# Side-chain swaps in an antibody against a Planococcus DUF1797 protein

An arginine on a loop of the target, a DUF1797 domain-containing protein from Planococcus, met aromatic rings and aspartates in the starting antibody Fv, reaching both its heavy chain (HC) and light chain (LC).

Target sequence: MKLESIRTFLSTLLEYRGVRITQTFNSEDGKTLIVQCEPSTGELVIREVSSGMAWEYKTLEEAAQFIDSYLHPETPKVNA

Starting Fv: VH: QVQLQESGPGLVKPSQTLSLTCSFSGFSVSEKFADAGWIRQPSGKGLEWLAYIYWSDTTFYNPSLKSRLTISKDTSKNQVSLKITSVTAADTAVYFCARDDFGTLDYWGQGTLVTVSS VL: DIQMTQSTSSLSASVGDRVTITCRASQRINNLLAWYQQKPGKAVKLLIYYGNNLQSGVPSRFSGSGSGTDYTLTISSLQQEDFATYFCQQDSITAVTFGQGTKLEIK

Modelled complex:
């Protein structure tokens, strides 16, 4: 999935944050991210399904860059 | 250990307001990403989701019932409450509270029966 | 709303049998599906989350599979304690919805 497509999906979550929507993103190595928008703050909340790890991002661009890096694992992830 | 316990009136007359409370132990209802919800089951029937309240106090309601539902949270008591206005016999059910973890209900109470009858 | 259909309301089986229970969504739900076990007088128990992930503490004889609109819960070798009602649940968009349940009974 291209970064611009990720931005479009996240933009939809932010625009319709009064509607309960859950978005999924699948990595090339078979991992899944679940993404929701917190309606009160507009923050994008991301959870990795198998590990249970969770992150929050205040801006669409930060969330998009994280998701893109996660979906394309040839780029090393920052250690948690 | 995470535990949930529903408390309700047992019997409610038609047109009255049904009030339910869920008490949590083993976690805080203000814990990040730990949301709470209410589900009901009429006798011999399926499960119907009613409402969620997020740790952030954001609420979501089943659209078919939204005008009659209010969910609220009292963090000092570690409790979540649900009110259903203008009840009818169709609201007779076992009511469950549950913890929501990103769309899955990982812990449930044992349920409390509410009967709506004259 | 997304409707969840469990076409079988009751299923009879014996201890040791392999059992499958199916659930169909009225539109794609992208594995945002969970399976629950309900026994009379007990709290409902989560078995499988996100289509195929086994909840901690659930025996490995339980597994989930499927994608898109069609999902399956499998019990590989049925045990006495597995006789219960099983529900699927989706949480993809708007309202959370459940299947009507499949009661698994002793043959």
């Amino acid at each position: 999935m291209k970064l611009e497509s990720i931005r479009t999906f996240l933009s939809t979550l932010l625009e319709y944050r009064g509607v309960r929507i859950t978005q999924t993103f699948n990595s090339e190595d078979g991992k899944t991210l679940i993404v929701q928008c917190e309606p009160s703050t507009g923050e994008l909340v991301i959870r990795e399904v198998s590990s249970g790890m969770a992150w929050e991002y205040k801006t669409l661009e930060e969330a998009a860059q994280f998701i893109d890096s996660y979906l394309h694992p040839e780029t090393p992830k920052v250690n948690a | 250990q995470v535990q949930l316990q529903e408390s309700g009136p047992g019997l409610v007359k038609p047109s009255q307001t049904l009030s339910l409370t869920c008490s949590f132990s083993g976690f805080s209802v203000s814990e990040k990403f730990a949301d709470a919800g209410w589900i009901r089951q009429p006798s011999g029937k399926g499960l119907e989701w009613l409402a969620y309240i997020y740790w952030s106090d954001t609420t979501f309601y089943n659209p078919s019932l939204k005008s009659r539902l209010t969910i609220s949270k009292d963090t000092s008591k570690n409790q979540v409450s649900l009110k259903i206005t203008s009840v009818t016999a169709a609201d007779t059910a076992v009511y469950f509270c549950a913890r929501d973890d990103f769309g899955t209900l990982d812990y449930w109470g044992q349920g409390t029966l509410v009967t709506v009858s004259s | 709303d997304i409707q969840m259909t469990q076409s079988t309301s009751s299923l009879s089986a014996s201890v040791g049998d392999r059992v499958t229970i199916t659930c169909r969504a009225s539109q794609r739900i992208n594995n945002l599906l969970a399976w629950y076990q309900q026994k009379p007088g007990k709290a409902v128990k989560l078995l499988i989350y996100y289509g195929n992930n086994l909840q901690s503490g659930v025996p490995s004889r339980f597994s989930g599979s499927g994608s898109g609109t069609d999902y399956t819960l499998t019990i590989s070798s049925l045990q006495q304690e597995d006789f219960a009602t099983y529900f699927c649940q989706q949480d993809s968009i708007t309202a959370v919805t459940f299947g009507q349940g499949t009661k698994l009974e002793i043959k």

All structures and binding effects here were computed rather than measured. Numbering runs sequentially along each chain, and residues without an HC or LC label belong to the target.

That arginine, R20, formed salt bridges with HC D100 and LC D91. Nearby, CDR-L3 paired with the backbone of R20 and T22, while CDR-H2 met E38 and P39. HC F33 and HC F102 lay on the strands around V45, flanked by salt bridges to E56 and R47. Each candidate was built on the current lead, the best design up to that point.

## 1. HC T58S and LC A95P

HC T58 hydrogen-bonded to E38 and rested on P39, while LC A95 had no steady target contact. Introduced into the starting Fv, HC T58S and LC A95P produced a gain in predicted binding, and both were carried forward.

The serine kept the threonine's contacts and the proline made none, but neighbours gained contacts with V19, R20 and P39. Either swap may have helped the loops settle.

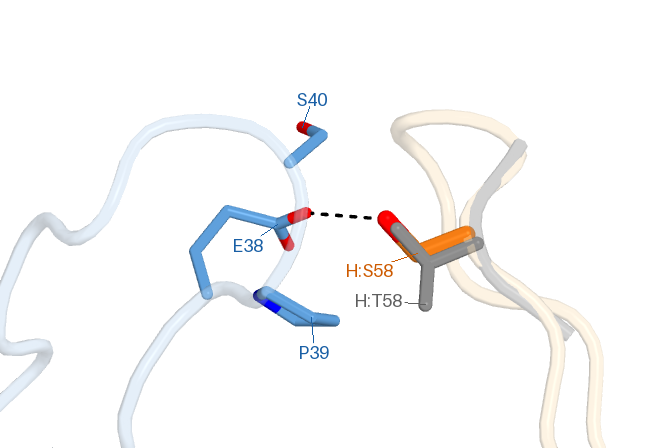
HC T58S is shown with the old side chain in gray, the new one in orange, and target E38, P39 and S40 in blue. Here and below, any dashes link polar atoms that lie close in one sampled model; only those that persist from model to model count as bonds in the text.

## 2. LC Y50W and LC D91E

LC Y50 lay against I34 and V49; LC D91 paired with R20 and bonded through its backbone to T22. Predicted binding after LC Y50W and LC D91E was about the same, so the current lead stayed.

Tryptophan covered the same residues. Glutamate kept the backbone bond but lost the salt bridge, and HC Y54 lost its bond to R20. Those links were perhaps dispensable, or offset by the larger ring.

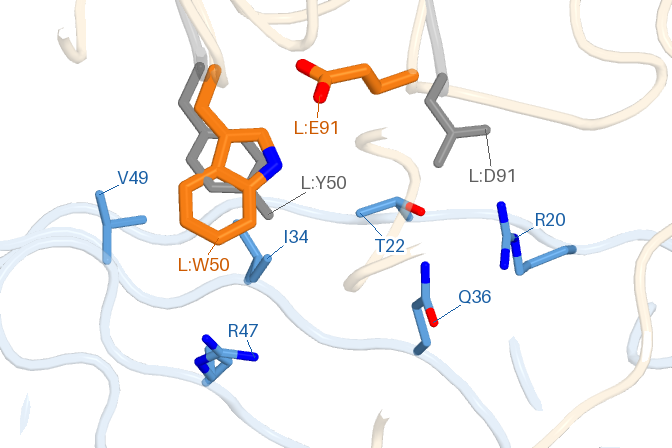
LC Y50W and LC D91E are shown with target R20, T22, I34 and V49.

## 3. HC F60V and LC T94Y

HC F60 covered G18, V19, R20 and P39, and LC T94 lay against R20 and bonded to its backbone. Honestly, the HC F60V, LC T94Y mutant looked like a large step backward in the prediction, and it was dropped.

No reliable binding arrangement emerged, so contacts could not explain the result. Losing a broad ring or crowding R20 with a new one could each have contributed.

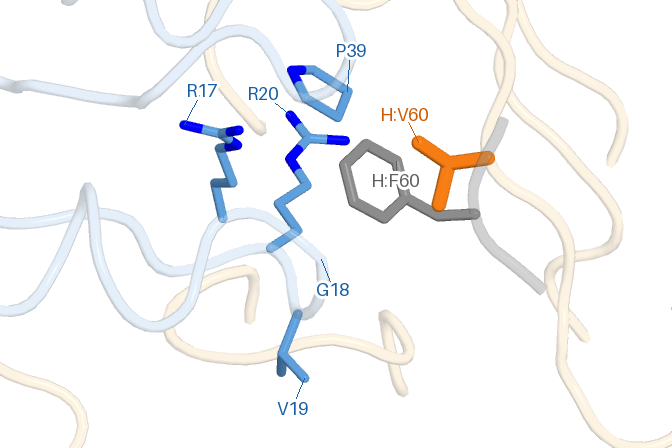
HC F60V is shown with target G18, V19, R20 and P39.

## 4. HC Y54S and LC S92K

HC Y54 hydrogen-bonded to R20 and Q36 and touched P39, while LC S92 paired backbone to backbone with T22. In the current lead, HC Y54S and LC S92K produced a computed gain in binding, and both were kept.

HC S54 now bonded to E38, and the lysine preserved the backbone pairing. HC S56 gained contacts with E38 and S40, while R20 exchanged its salt bridge with LC D91 for one with HC D35. Plausibly, a smaller side chain let CDR-H2 fit closer around E38.

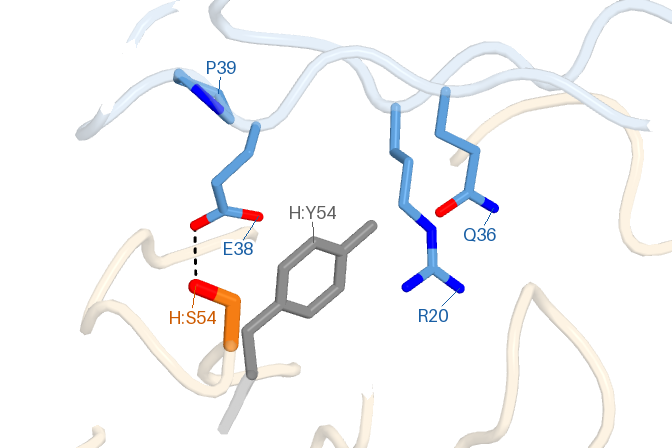
HC Y54S is shown with target R20, Q36, E38 and P39.

## 5. HC S54N and LC K92F

The same positions, now bonded to E38 and T22 respectively, received HC S54N and LC K92F. Modelled binding was weaker, and neither was kept.

Both bonds survived, and phenylalanine added packing against T22. However, HC W55 lost contact with E38 and HC S56 lost its bonds to S40, suggesting that even asparagine was enough to displace the loop.

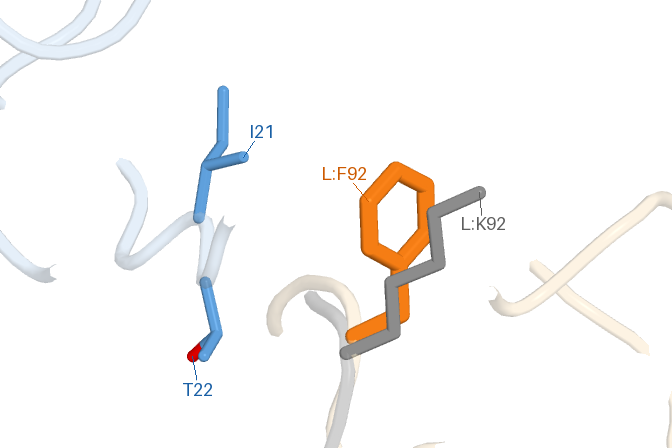
LC K92F is shown with target I21 and T22.

## 6. HC D100Y and LC K92I

HC D100 formed a salt bridge with R20, and LC K92 held the T22 backbone. The HC D100Y, LC K92I mutant looked like a wash in the prediction, leaving the current lead in place.

Tyrosine made no steady contact, but HC Y52 regained a hydrogen bond to R20, possibly compensating. Isoleucine kept the T22 pairing, as one would expect of a main-chain interaction.

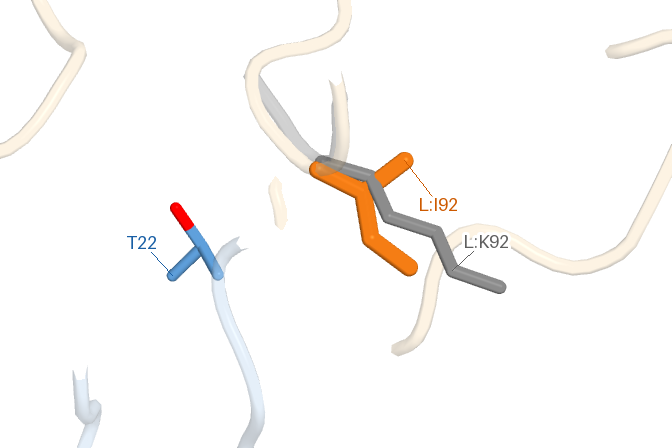
LC K92I is shown with target T22.

## 7. HC F33I and HC S58L

HC F33 lay across V45, A54 and E56; HC S58 bonded to E38 and S40 and touched P39. Together, HC F33I and HC S58L produced a large loss in predicted binding and were discarded.

Isoleucine only grazed R47. Leucine still touched P39 but had no hydroxyl to bond with, and HC S56 lost its backbone bond to S40. The cost could have come from either patch or both.

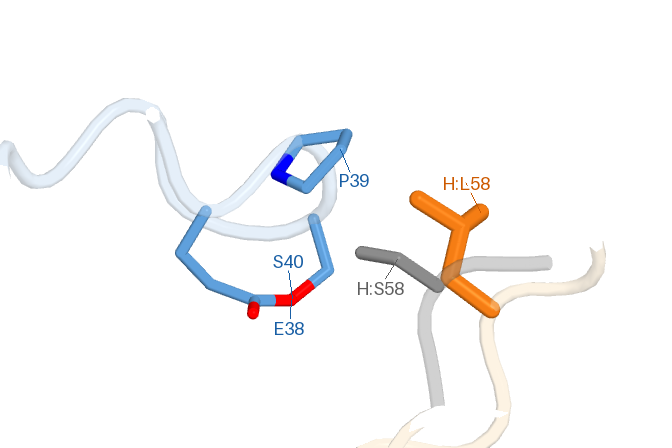
HC S58L is shown with target E38, P39 and S40.

## 8. HC D35P and HC D100L

Both aspartates formed salt bridges with R20. After HC D35P and HC D100L, computed binding was far weaker, and the current lead stood.

Neither replacement held a steady contact, and the Fv shifted on the target. Since candidate 6 had tolerated losing HC D100, the likelier causes were removing both charges at once or distorting CDR-H1 with proline.

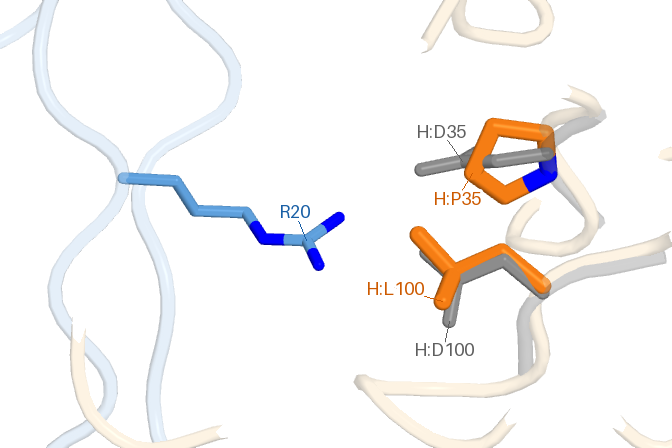
HC D100L and HC D35P are shown with target R20.

## 9. HC F102N and LC Y49M

HC F102 sat on I34, V45 and R47, while the framework residue LC Y49 just brushed V49. The HC F102N, LC Y49M mutant looked like a step backward in the model and was set aside.

Asparagine kept I34 and R47 but lost V45, and methionine made no steady contact. A small polar amide was probably a poor match for this largely hydrophobic patch.

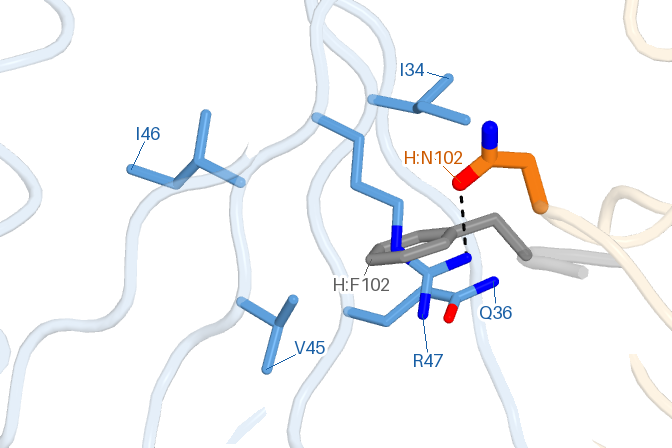
HC F102N is shown with target I34, V45 and R47.

## 10. HC F102Y and LC D91T

HC F102Y added a hydroxyl to the ring on I34, V45 and R47, and LC D91T replaced a residue whose backbone bonded to T22. The pair produced a loss in predicted binding and was not kept.

All those contacts persisted, so they offered no explanation. An awkwardly buried hydroxyl was one possibility, threonine's branching another.

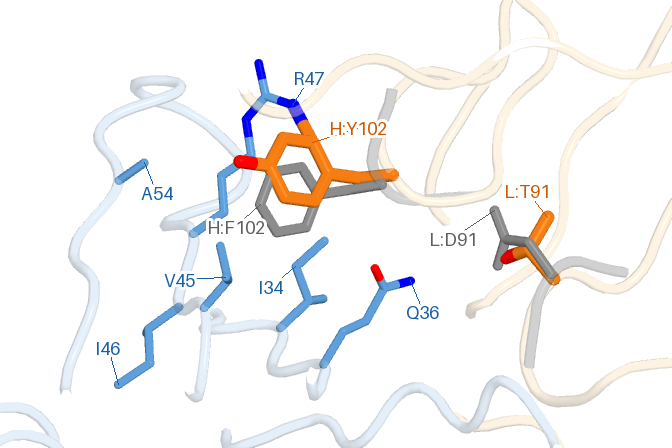
HC F102Y and LC D91T are shown with target I34, V45, R47 and A54.

## 11. HC K32S and LC L32Q

HC K32 made a salt bridge with E56, and LC L32 leaned on T22 and T24. Binding after HC K32S and LC L32Q was predicted to be weaker, so both were dropped.

Serine lost hold of the target, whereas glutamine kept T24 and bonded to the T22 backbone. The missing charge pair seemed the simplest explanation, though the leucine may also have mattered.

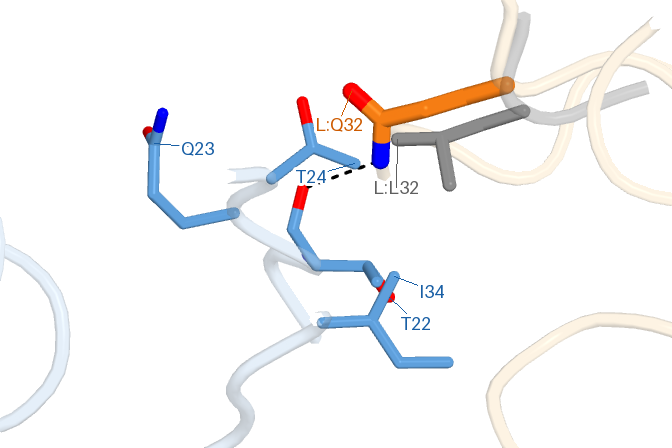
LC L32Q is shown with target T22, Q23, T24 and I34.

## 12. HC F102A and LC L32H

HC F102 spanned I34, V45 and R47, and LC L32 met T22 and T24. Frankly, the HC F102A, LC L32H mutant looked like a major setback in the prediction, and it went no further.

Alanine reached only R47. Histidine touched T22 and I34 and hydrogen-bonded to T24, which apparently could not make up for uncovering the hydrophobic patch.

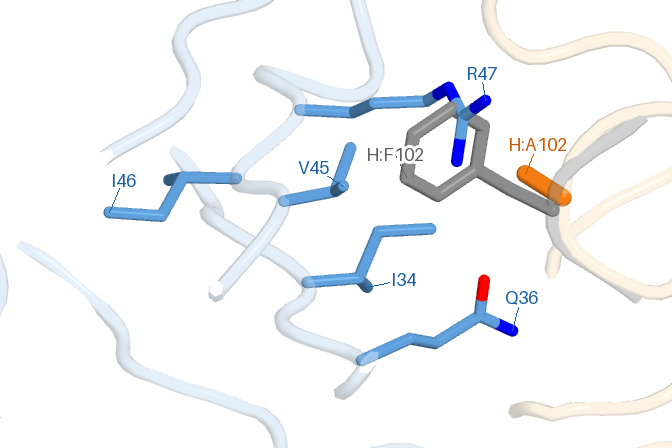
HC F102A is shown with target I34, V45 and R47.

## 13. HC S56R and LC L32Y

HC S56 bonded to E38 and S40, while LC L32 rested on T22 and T24. Introduced into the current lead, HC S56R and LC L32Y produced a large computed loss in binding and were rejected.

Arginine formed salt bridges with E43 and E56, and tyrosine bonded to T22 and T24. Yet the serine's hydrogen bonds vanished, along with the contact between HC W55 and E38. That compact network may have been worth more than the new interactions.

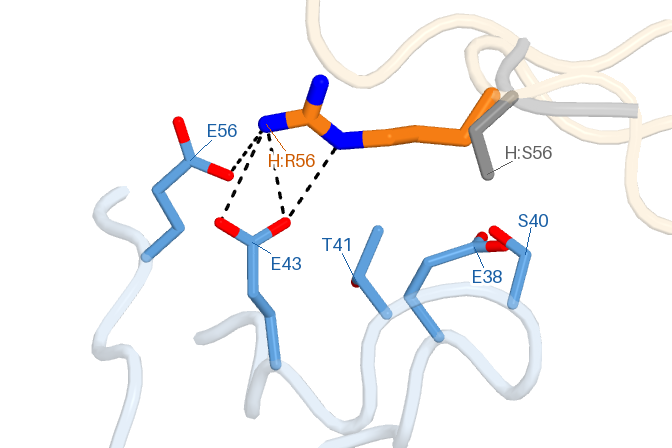
HC S56R is shown with target E38, S40, E43 and E56.

## 14. HC Y52N and HC S58R

HC Y52 lay against R20, and HC S58 bonded to E38 and S40 beside P39. Predicted binding after HC Y52N and HC S58R was weaker, and the current lead was unchanged.

Asparagine scarcely reached R20, and arginine retained only P39. HC S54 and HC S56 also lost contacts, so bulk had probably disturbed the serine network, despite some new LC contacts.

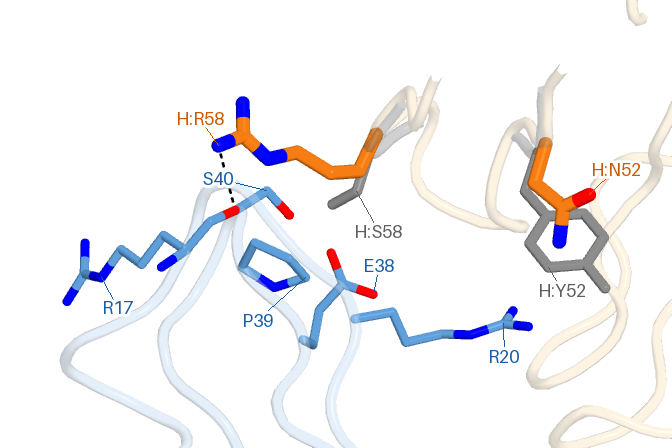
HC S58R and HC Y52N are shown with target R20, E38, P39 and S40.

## 15. HC F102P and LC L32K

HC F102P replaced the ring over I34, V45 and R47, and LC L32K the leucine beside T22 and T24. This mutant looked like a step backward in modelled binding and was left behind.

Proline touched only R47. Lysine added Q23 and a hydrogen bond to T24, and LC D91 regained R20, but the lost hydrophobic cover likely outweighed these additions.

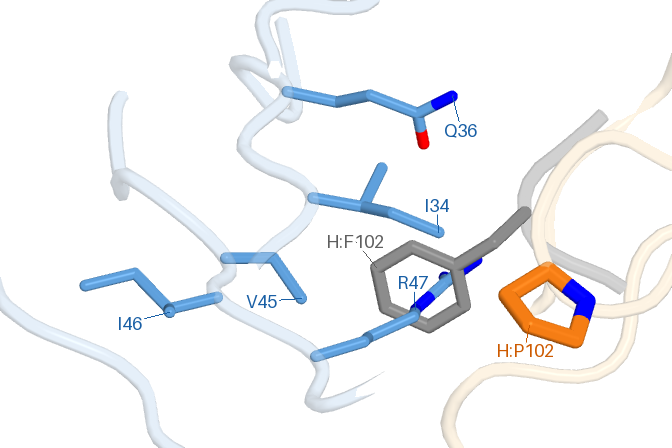
HC F102P is shown with target I34, V45 and R47.

## 16. HC A34Y and LC D91G

HC A34 had no steady target contact, and LC D91 bonded to T22 through its backbone. HC A34Y and LC D91G produced a gain in predicted binding, and both entered the current lead.

Tyrosine only brushed R47, and glycine kept the backbone bond. Elsewhere, HC F33 gained target W55, HC W55 gained V45, and HC F102 gained I46, while HC Y52 and HC D100 let go of R20. The benefit may have been indirect, through better seating on the strands.

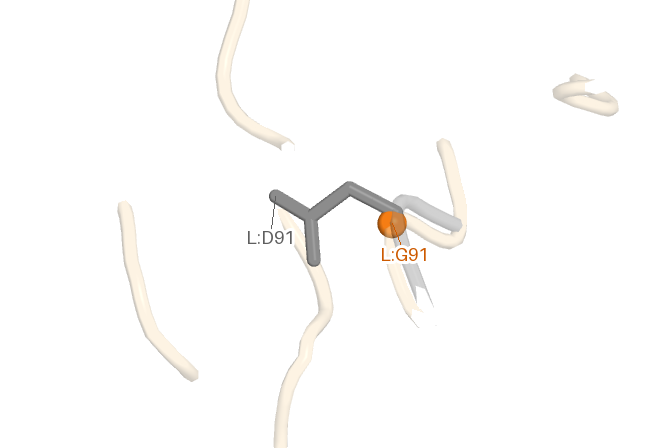
LC D91G is shown with no target residue near enough to be drawn.

## 17. HC F102V and LC K92H

HC F102 now covered I34, Q36, V45, I46 and R47, and LC K92 still paired with T22. Computed binding after HC F102V and LC K92H was weaker, so neither was adopted.

Histidine kept the pairing and added a bond to the T22 backbone. Valine reached only I34 and Q36, suggesting that this position needed breadth as well as hydrophobicity.

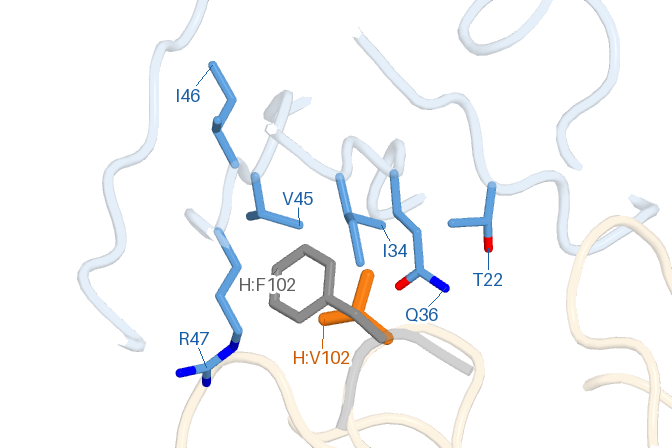
HC F102V is shown with target I34, Q36, V45, I46 and R47.

## What the target wants from a binder

Candidate 16 was the best overall, ranking far above the start with a confidently predicted interface. It carried HC A34Y, HC Y54S, HC T58S, LC D91G, LC S92K and LC A95P.

Final Fv: VH: QVQLQESGPGLVKPSQTLSLTCSFSGFSVSEKFYDAGWIRQPSGKGLEWLAYISWSDSTFYNPSLKSRLTISKDTSKNQVSLKITSVTAADTAVYFCARDDFGTLDYWGQGTLVTVSS VL: DIQMTQSTSSLSASVGDRVTITCRASQRINNLLAWYQQKPGKAVKLLIYYGNNLQSGVPSRFSGSGSGTDYTLTISSLQQEDFATYFCQQGKITPVTFGQGTKLEIK

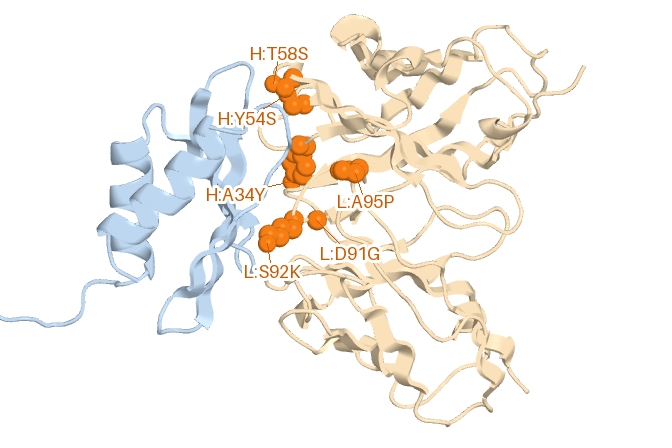
The final complex is shown with the target in pale blue, the binder in pale orange, and side chains differing from the start as orange spheres.

Because swaps came in pairs, preferences at single positions remained inferences. The predictions favored phenylalanines at HC 33 and HC 102 over the strands around V45, and at HC 60 against V19, R20 and P39. Around E38 and S40, they favored small hydrogen-bonding side chains, with serines at HC 54, HC 56 and HC 58.

The best design placed HC D35 opposite R20, HC D101 opposite R47 and HC K32 opposite E56; additional salt bridges to R20 appeared dispensable. LC L32 and LC Y50 supplied packing around T24 and I34, while CDR-L3 held R20 and T22 largely through backbone bonds, which survived varied side chains at LC 91 and LC 92.

The predictions argued against shrinking the phenylalanines, crowding the serines or stripping R20 of all its acidic partners. Every candidate that replaced HC F102 fared worse, even with tyrosine, and extra polar contacts elsewhere did not rescue designs that had lost this close fit.